Antibody Fv design against an Ivy family c-type lysozyme inhibitor

Target, an Ivy family c-type lysozyme inhibitor from Enterobacteriaceae: KEYLVGNLCKPHDCGNNFLIVAFSADKSQAWGVRVEVGDRPEAVDHPKKYAKYQWLGKPDEDMKALLKQQFENNPDWK

Starting Fv: VH: QVQLVQSGAEVKKPGSSVKVSCKASGGFSGRIVVSWVRQAPGQGLEWMGRIIVNYGYPNYAQKFQGRVTITADKSTSTAYMELSSLRSEDTAVYYCARGGKGDFIYRNARYLHVWGQGTAVTVSS VL: DIQMTQSPSSLSASVGDRVTITCRASQSIDFRLSWYQQKPGKAPKLLIYASSYLHSGVPSRFSGSGSGTDFTLTITSLQPEDFATYYCQQTESSTWTFGQGTKVEIK

Structure prediction before any mutation:
């Protein structure tokens, strides 16, 4: 399975407010996750704990895992 | 490119205070954490505290609690560290440090990419 | 505050040697440990973050490992430019503490 993956973020707040998007290879379908880390001091040390997720395009569980992988493997996220 | 430029060297008498500034040439946008770290002659690095600039929210090492005040002015992109009741053992180089721009997805810095040049503070009678 | 203890406090080694420096935390810090290199008269430089991730531009002869309380920095083939003092730092808590440092001297 091949997907075209891209990302966008909020200027000056990229690490806390970003979007991961995946397109099917023929570009006929798209899915995404918008991630927002809560605006609180505690989230500086623990961003994952205070993250909110908005799923776009009704991704199934396999697609959710693919989208999450784009940022969860980042050591800053851990 | 983010650079941290610190104020110049100071000579202080015991019992006085010192306030060191740290200006970010790239500005303070987003959720920026600035740490202050000192190093006495021949000694190791000693973390003093940090400030989460966006909130003005500081955390201090237990050793400095009550003597250190860390502040920031987002409008001038400058952080400050003030150490009061100076003693000769406070003679050290004082650094500011922060996370730099990393991968776009998350830039919160629990590690210190960018360091200021250091400010030498000498406390002597 | 979480205490970070490095060993050894100093060591001497030859170019080409494998060097290992350890850092132990007084309580679990998960993977939230960084390593810094400092040369005389210079500000520290970040080498490794999150226990094992090389910072951009750091030579591959540097590696880190460990989790929980016990962490290791390894230099697999020591070079003349690696003469420096190395510090670990934990960032698990809101008070980010350094180890006392390990001075690496070239024979």
């Amino acid at each position: 399975k091949e997907y075209l993956v891209g990302n966008l973020c909020k200027p000056h707040d990229c690490g806390n407010n970003f979007l991961i998007v995946a397109f099917s290879a023929d570009k006929s379908q798209a899915w995404g996750v918008r991630v927002e880390v809560g605006d609180r001091p505690e989230a500086v040390d623990h961003p994952k704990k205070y993250a909110k997720y908005q799923w776009l395009g009704k991704p199934d569980e396999d697609m959710k895992a693919l989208l999450k992988q784009q940022f969860e493997n980042n050591p800053d996220w851990k | 490119q983010v650079q941290l430029v610190q104020s110049g060297a100071e000579v202080k008498k015991p019992g006085s205070s010192v306030k060191v500034s740290c200006k970010a040439s790239g500005g303070f946008s987003g959720r920026i954490v600035v740490s202050w770290v000192r190093q006495a002659p021949g000694q190791g690095l000693e973390w003093m505290g940090r400030i989460i600039v966006n909130y003005g929210y500081p955390n201090y090492a237990q050793k400095f609690q009550g003597r250190v005040t860390i502040t920031a002015d987002k409008s001038t992109s400058t952080a400050y560290m003030e150490l009061s009741s100076l003693r000769s053992e406070d003679t050290a180089v004082y650094y500011c440090a922060r996370g730099g721009k990393g991968d776009f997805i998350y830039r919160n810095a629990r590690y210190l990419h960018v360091w200021g040049q250091g400010t030498a503070v000498t406390v002597s009678s | 505050d979480i205490q970070m203890t490095q060993s050894p406090s100093s060591l001497s080694a030859s170019v080409g040697d494998r060097v290992t420096i350890t850092c132990r935390a007084s309580q679990s810090i998960d993977f939230r440990l960084s390593w810094y290199q400092q040369k005389p008269g210079k500000a520290p430089k970040l080498l490794i973050y999150a226990s094992s991730y090389l910072h951009s531009g750091v030579p591959s002869r540097f590696s880190g490992s460990g989790s929980g309380t016990d962490f290791t920095l390894t230099i697999t083939s020591l070079q003349p430019e690696d003469f420096a003092t190395y510090y670990c730092q934990q960032t698990e808590s809101s008070t980010w503490t350094f180890g006392q440092g390990t001075k690496v001297e070239i024979k």

The site combined a target loop at H12 to N16, a stretch from V37 to D45, and the C-terminal tail from N74 to K78. In the starting model, CDR-H1 met target H12 and D13, CDR-H2 lay against target D39 to D45, and CDR-H3 reached target F18, D45 and D76. The light chain met target P75 and K78. Numbering is sequential along each chain and follows no antibody scheme.

Nothing was assayed, and all structures and binding effects were model predictions. Each round was compared with the baseline, the best design up to that point.

Round 1. In the computational screen, heavy-chain Y106->G was predicted to strengthen binding. The CDR-H3 tyrosine had only grazed target G15, N74 and D76, whereas glycine made a backbone hydrogen bond to target N74. Removing a bulky ring that contributed little probably let the main chain settle closer. The edit entered the baseline.

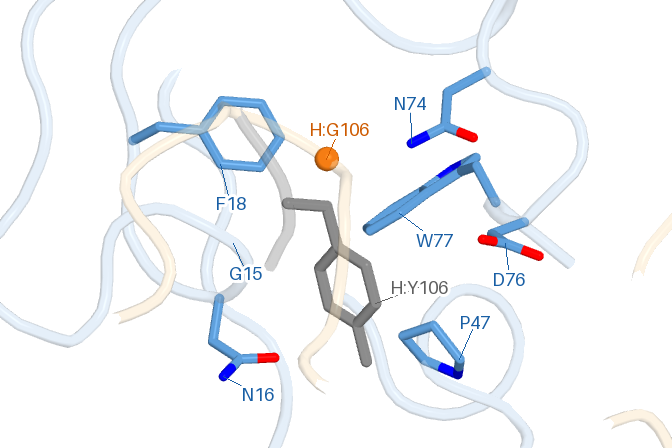
Heavy-chain Y106->G, with the old side chain in gray, the new residue in orange, and target residues including G15, N74 and D76 in blue. The close-ups each come from a single predicted structure, whose polar contacts are dashed; only those that persist from model to model count as bonds in the text.

Round 2. With light-chain R32->Y present, the binder's modelled hold on the target loosened sharply. The CDR-L1 arginine had formed a salt bridge with target D76 and hydrogen bonds to the backbone of target D45 and D76, despite lying against the like charge of target K78. The tyrosine variant could not be placed reliably. A neutral ring presumably could not replace a cation linking these acidic segments. The baseline stood.

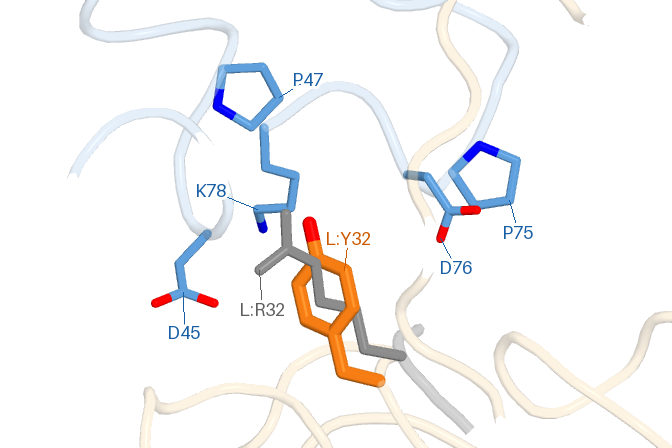
Light-chain R32->Y with target D45, D76 and K78.

Round 3. The heavy-chain R31->N variant lost a great deal of predicted affinity. In CDR-H1, arginine had paired with target D13, rested against target N16 and D39, and hydrogen-bonded to the backbone of target V37 and G38. With asparagine, no dependable binding arrangement emerged. The short, neutral amide likely lacked the reach and charge to span these groups. Arginine was retained.

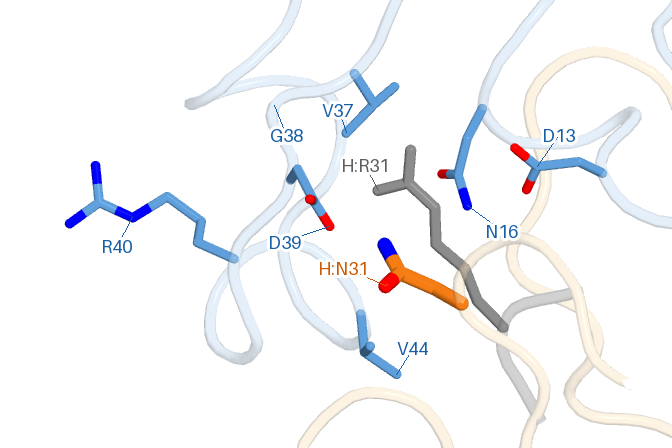
Heavy-chain R31->N with target D13, N16, V37, G38 and D39.

Round 4. Between the baseline and the heavy-chain G30->R/Y57->F variant, the better predicted binder was the baseline, by a wide margin. Heavy-chain G30 had brushed target H12, and Y57 in CDR-H2 had rested on target P41. The variant's placement was too uncertain to yield contacts that explained the loss. Crowding in CDR-H1 or the missing hydroxyl could have been responsible, and neither edit was kept.

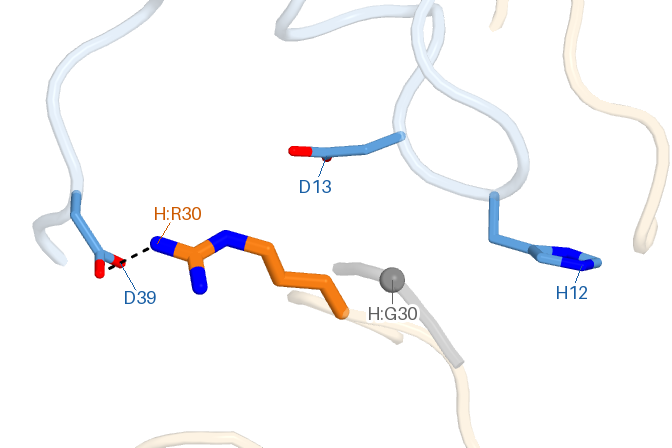
Heavy-chain G30->R with target H12, D13 and D39.

Round 5. With heavy-chain F104->Q in place, the Fv was expected to bind the target better. Phenylalanine had only skimmed target C14 and G15 in the baseline, while glutamine formed a main-chain hydrogen bond with the backbone of G15. Nearby, heavy-chain G102 and G106 gained backbone bonds with target D13 and C14, respectively, and heavy-chain R107 hydrogen-bonded to target N74. The polar residue apparently helped CDR-H3 align with the target loop. The edit was carried forward.

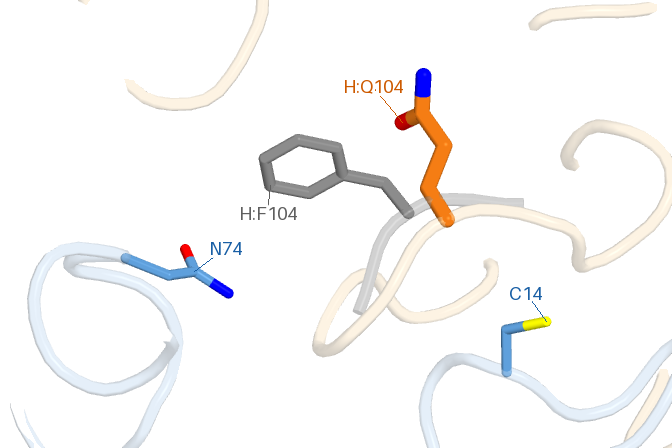
Heavy-chain F104->Q with target C14 and N74.

Round 6. Heavy-chain G102->S was predicted to weaken binding. This CDR-H3 glycine had bonded, backbone to backbone, with target D13 and C14. Serine made only faint contact with target C14 and G15, and the bond from heavy-chain Q104 to target G15 disappeared. Even a small side chain may have obstructed the close approach or backbone angles that glycine allowed. The edit was dropped.

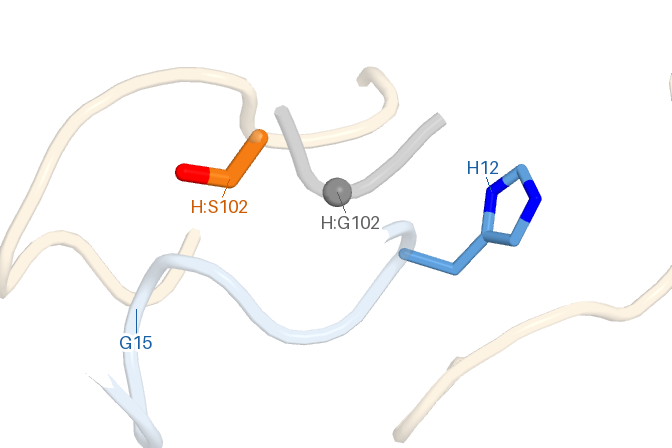
Heavy-chain G102->S with target H12 and G15.

Round 7. The heavy-chain R31->N/K101->E variant lost much of its computed affinity. Asparagine only brushed the target, forfeiting arginine's salt bridge to target D13 and its bonds to target V37 and G38. In CDR-H3, position 101 exchanged a backbone bond to target H12 for bonds with target C14 and G15. Heavy-chain R110 gained a bond to the target D45 backbone, but heavy-chain G106 and R107 lost their bonds to target C14 and N74. Given round 3, losing arginine could have sufficed for the decline, leaving the glutamate's effect unresolved. Both edits were discarded.

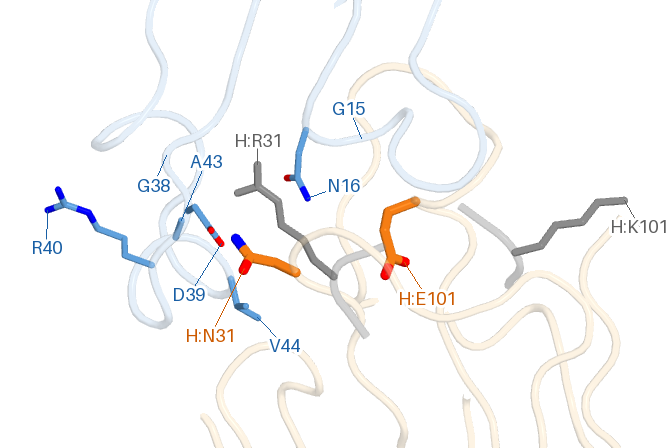
Heavy-chain R31->N/K101->E with target G15, N16, G38 and D39.

Round 8. Once heavy-chain I105->P was present, the predicted hold on the target tightened. Isoleucine had lain against target N7, C9 and F18, and proline sat against N7, F18 and I20. Heavy-chain G106 gained a backbone bond with target G15, which heavy-chain N108 now also contacted, while heavy-chain G102 and Q104 lost their backbone bonds to the target. Proline may have preserved nonpolar contact while fixing CDR-H3 in a shape that outweighed those losses. The edit joined the baseline.

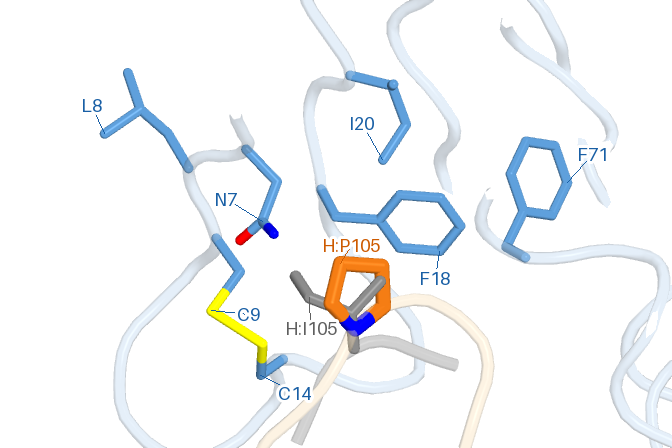
Heavy-chain I105->P with target N7, C9, F18 and I20.

Round 9. Of the baseline and the heavy-chain R110->H variant, the model favored the baseline. The CDR-H3 arginine had formed a salt bridge with target D45 and touched target D76. Histidine kept the hydrogen bond to the target V44 backbone but lost the bridge. Although heavy-chain A109 gained a bond to target D76, light-chain D30 lost its pairing with target K78, and light-chain R32 its bonds to the target backbone. A shorter, mostly neutral side chain seemed less suited to this acidic patch. Arginine stayed.

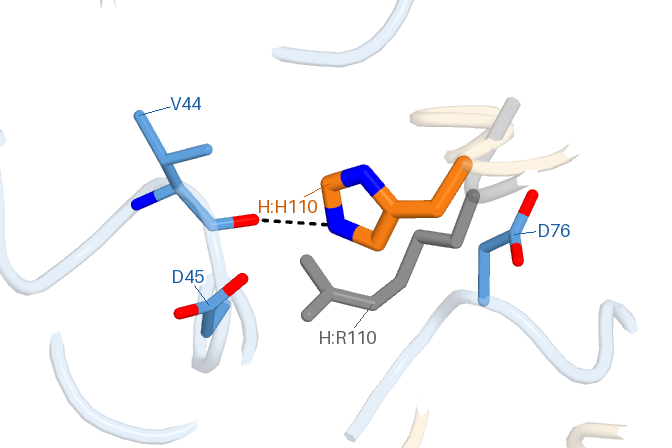
Heavy-chain R110->H with target V44, D45 and D76.

Round 10. With heavy-chain P105->N in place, the Fv was expected to bind far worse. Proline had fitted against target N7, F18 and I20, and the asparagine variant gave no trustworthy complex. Since both isoleucine and proline had been accommodated, a polar amide facing hydrophobic target residues was a likely cause, perhaps compounded by lost rigidity. Proline was kept.

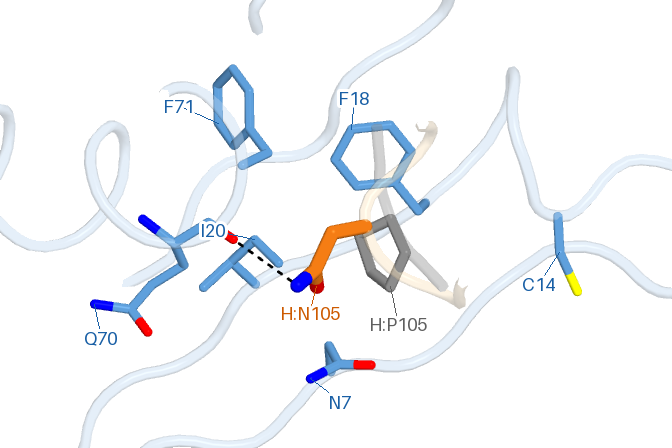
Heavy-chain P105->N with target N7, F18 and I20.

Round 11. In the screen, light-chain E92->Y was predicted to weaken binding. The CDR-L3 glutamate had formed a salt bridge with target K78, whereas tyrosine scarcely reached target H46. Bridges from light-chain D30 to target K78 and heavy-chain R110 to target D45 also vanished. New contacts, including a bridge from heavy-chain R107 to target D76, did not appear to compensate, suggesting that the terminal lysine preferred acidic partners. The baseline was unchanged.

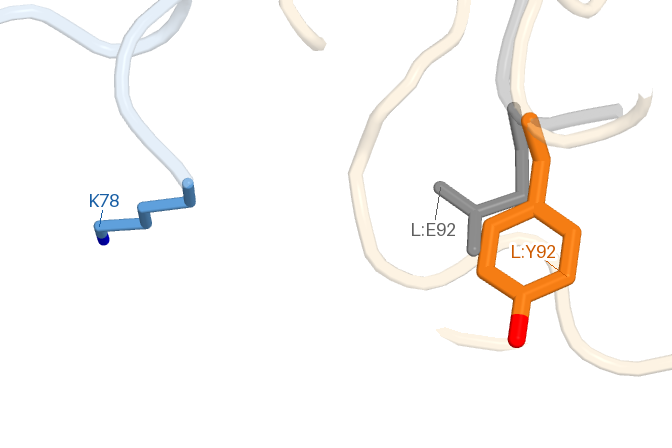
Light-chain E92->Y with target K78.

Round 12. With heavy-chain R107->S present, the computed hold on the target loosened. The CDR-H3 arginine had leaned on target N74, while serine made only glancing contact with target G15 and N74. Neighboring heavy-chain N108 lost its contact with target G15 and its hydrogen bond to target N16. The long side chain may therefore have steadied this part of the loop. The edit was set aside.

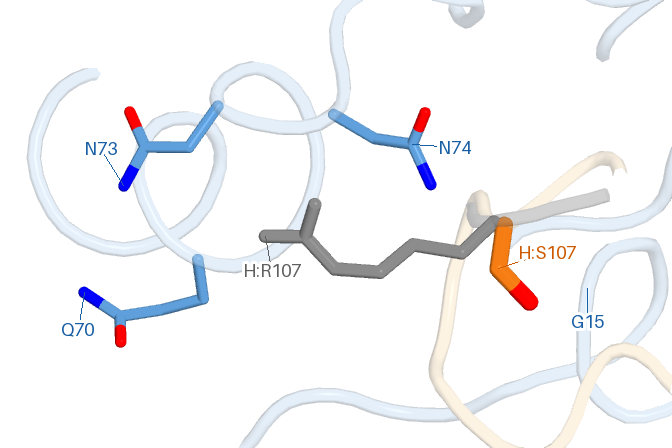
Heavy-chain R107->S with target G15 and N74.

Round 13. The heavy-chain G30->Q/R31->Q variant showed a large drop in predicted affinity. Position 30 went from brushing target H12 to lying against target D13. Position 31 hydrogen-bonded to target N16 but gave up its salt bridge and its bonds to the target backbone. Heavy-chain S29 also lost packing against target H12, and light-chain R32 its bridge to target D76. The result again pointed to a need for arginine at 31, though the edits were not separated. Neither was adopted.

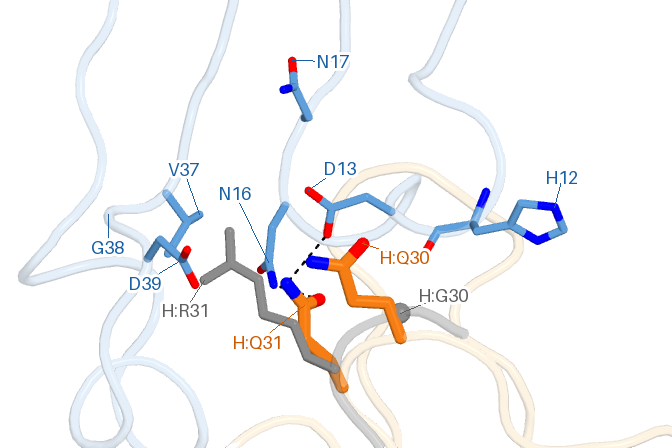
Heavy-chain G30->Q/R31->Q with target H12, D13, N16, V37 and G38.

Round 14. Between the baseline and the heavy-chain R110->N/light-chain W96->S variant, the baseline was by far the better modelled binder. Asparagine only grazed target V44 and D45, without arginine's hydrogen bond or salt bridge. In CDR-L3, tryptophan had lightly touched target D45, and serine made no lasting contact. Light-chain D30 and R32 lost the same bonds as in round 9, suggesting that heavy-chain R110 supported them. Removing the tryptophan might also have disturbed pairing of the antibody chains. Both edits were left behind.

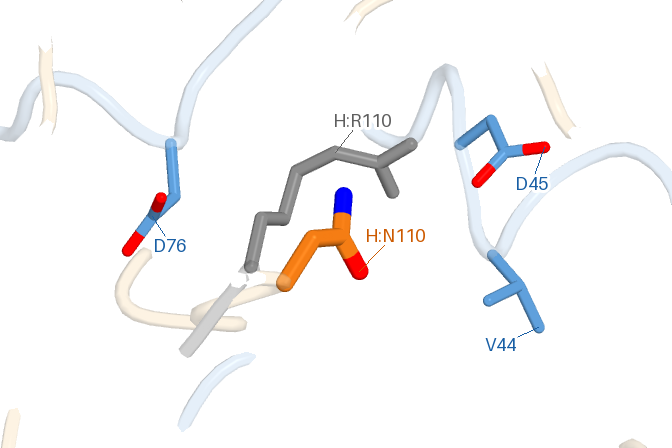
Heavy-chain R110->N with target V44, D45 and D76.

Round 15. With heavy-chain S29->R/N54->K in place, the Fv was expected to bind better. In CDR-H1, arginine kept serine's hydrogen bond and packing with target H12. In CDR-H2, asparagine had made no consistent contact, whereas lysine formed a salt bridge with target D39. The new charge pair offered a plausible explanation, but neither edit was tested alone. Both entered the baseline.

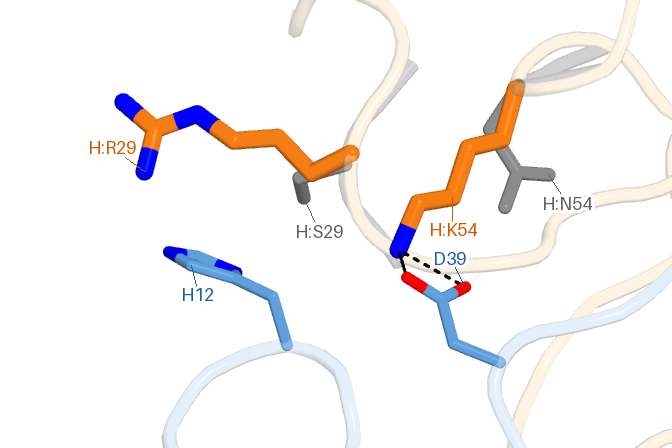
Heavy-chain S29->R/N54->K with target H12 and D39.

Round 16. Heavy-chain R29->Y/Q104->K was predicted to leave binding about the same. Tyrosine still lay against target H12, without the hydrogen bond, and lysine skimmed target C14 and G15 as glutamine had. Both positions may have tolerated some variety, although opposing effects could have cancelled. The baseline was retained.

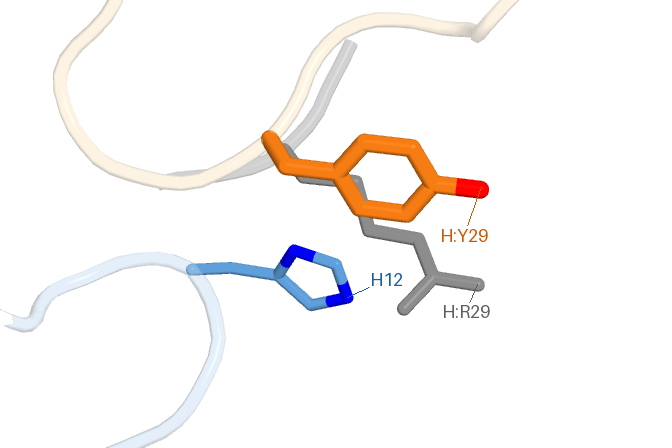
Heavy-chain R29->Y with target H12.

The best design came from round 15 and carried heavy-chain S29->R/N54->K/F104->Q/I105->P/Y106->G, with the light chain unchanged. It was predicted to bind far better than the starting Fv, and its interface was modelled with confidence.

Final Fv: VH: QVQLVQSGAEVKKPGSSVKVSCKASGGFRGRIVVSWVRQAPGQGLEWMGRIIVKYGYPNYAQKFQGRVTITADKSTSTAYMELSSLRSEDTAVYYCARGGKGDQPGRNARYLHVWGQGTAVTVSS VL: DIQMTQSPSSLSASVGDRVTITCRASQSIDFRLSWYQQKPGKAPKLLIYASSYLHSGVPSRFSGSGSGTDFTLTITSLQPEDFATYYCQQTESSTWTFGQGTKVEIK

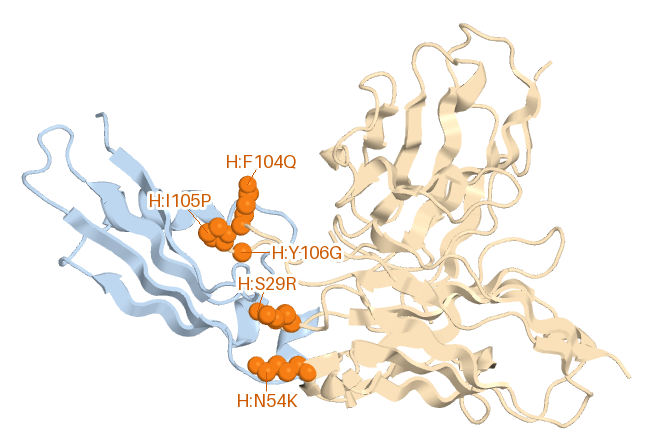
The whole final complex, with the target in pale blue, the binder in pale orange, and side chains that differ from the start as orange spheres.

Overall, the predictions favored long, positive side chains facing the target's aspartates. Heavy-chain R31 paired with target D13, heavy-chain K54 with target D39, and heavy-chain R50 and R110 with target D45, while light-chain R32 bonded to the backbone of target D45 and D76. Target K78 called for the opposite charge, supplied by light-chain D30 and E92. Heavy-chain I52, Y55 and Y57 covered target P41, and light-chain F31 and Y53 covered target P75, though none of these packing residues was edited alone.

In CDR-H3, the predictions favored glycine at 102 and 106, a polar residue at 104, proline at 105 against target F18 and I20, and arginine at 107. They disfavored a polar amide at heavy-chain 105, serine at heavy-chain 102 or 107, and tyrosine in place of light-chain E92. Above all, they argued against giving up the arginines at heavy-chain 31 and light-chain 32, and every variant lacking heavy-chain R110 was also predicted to bind worse.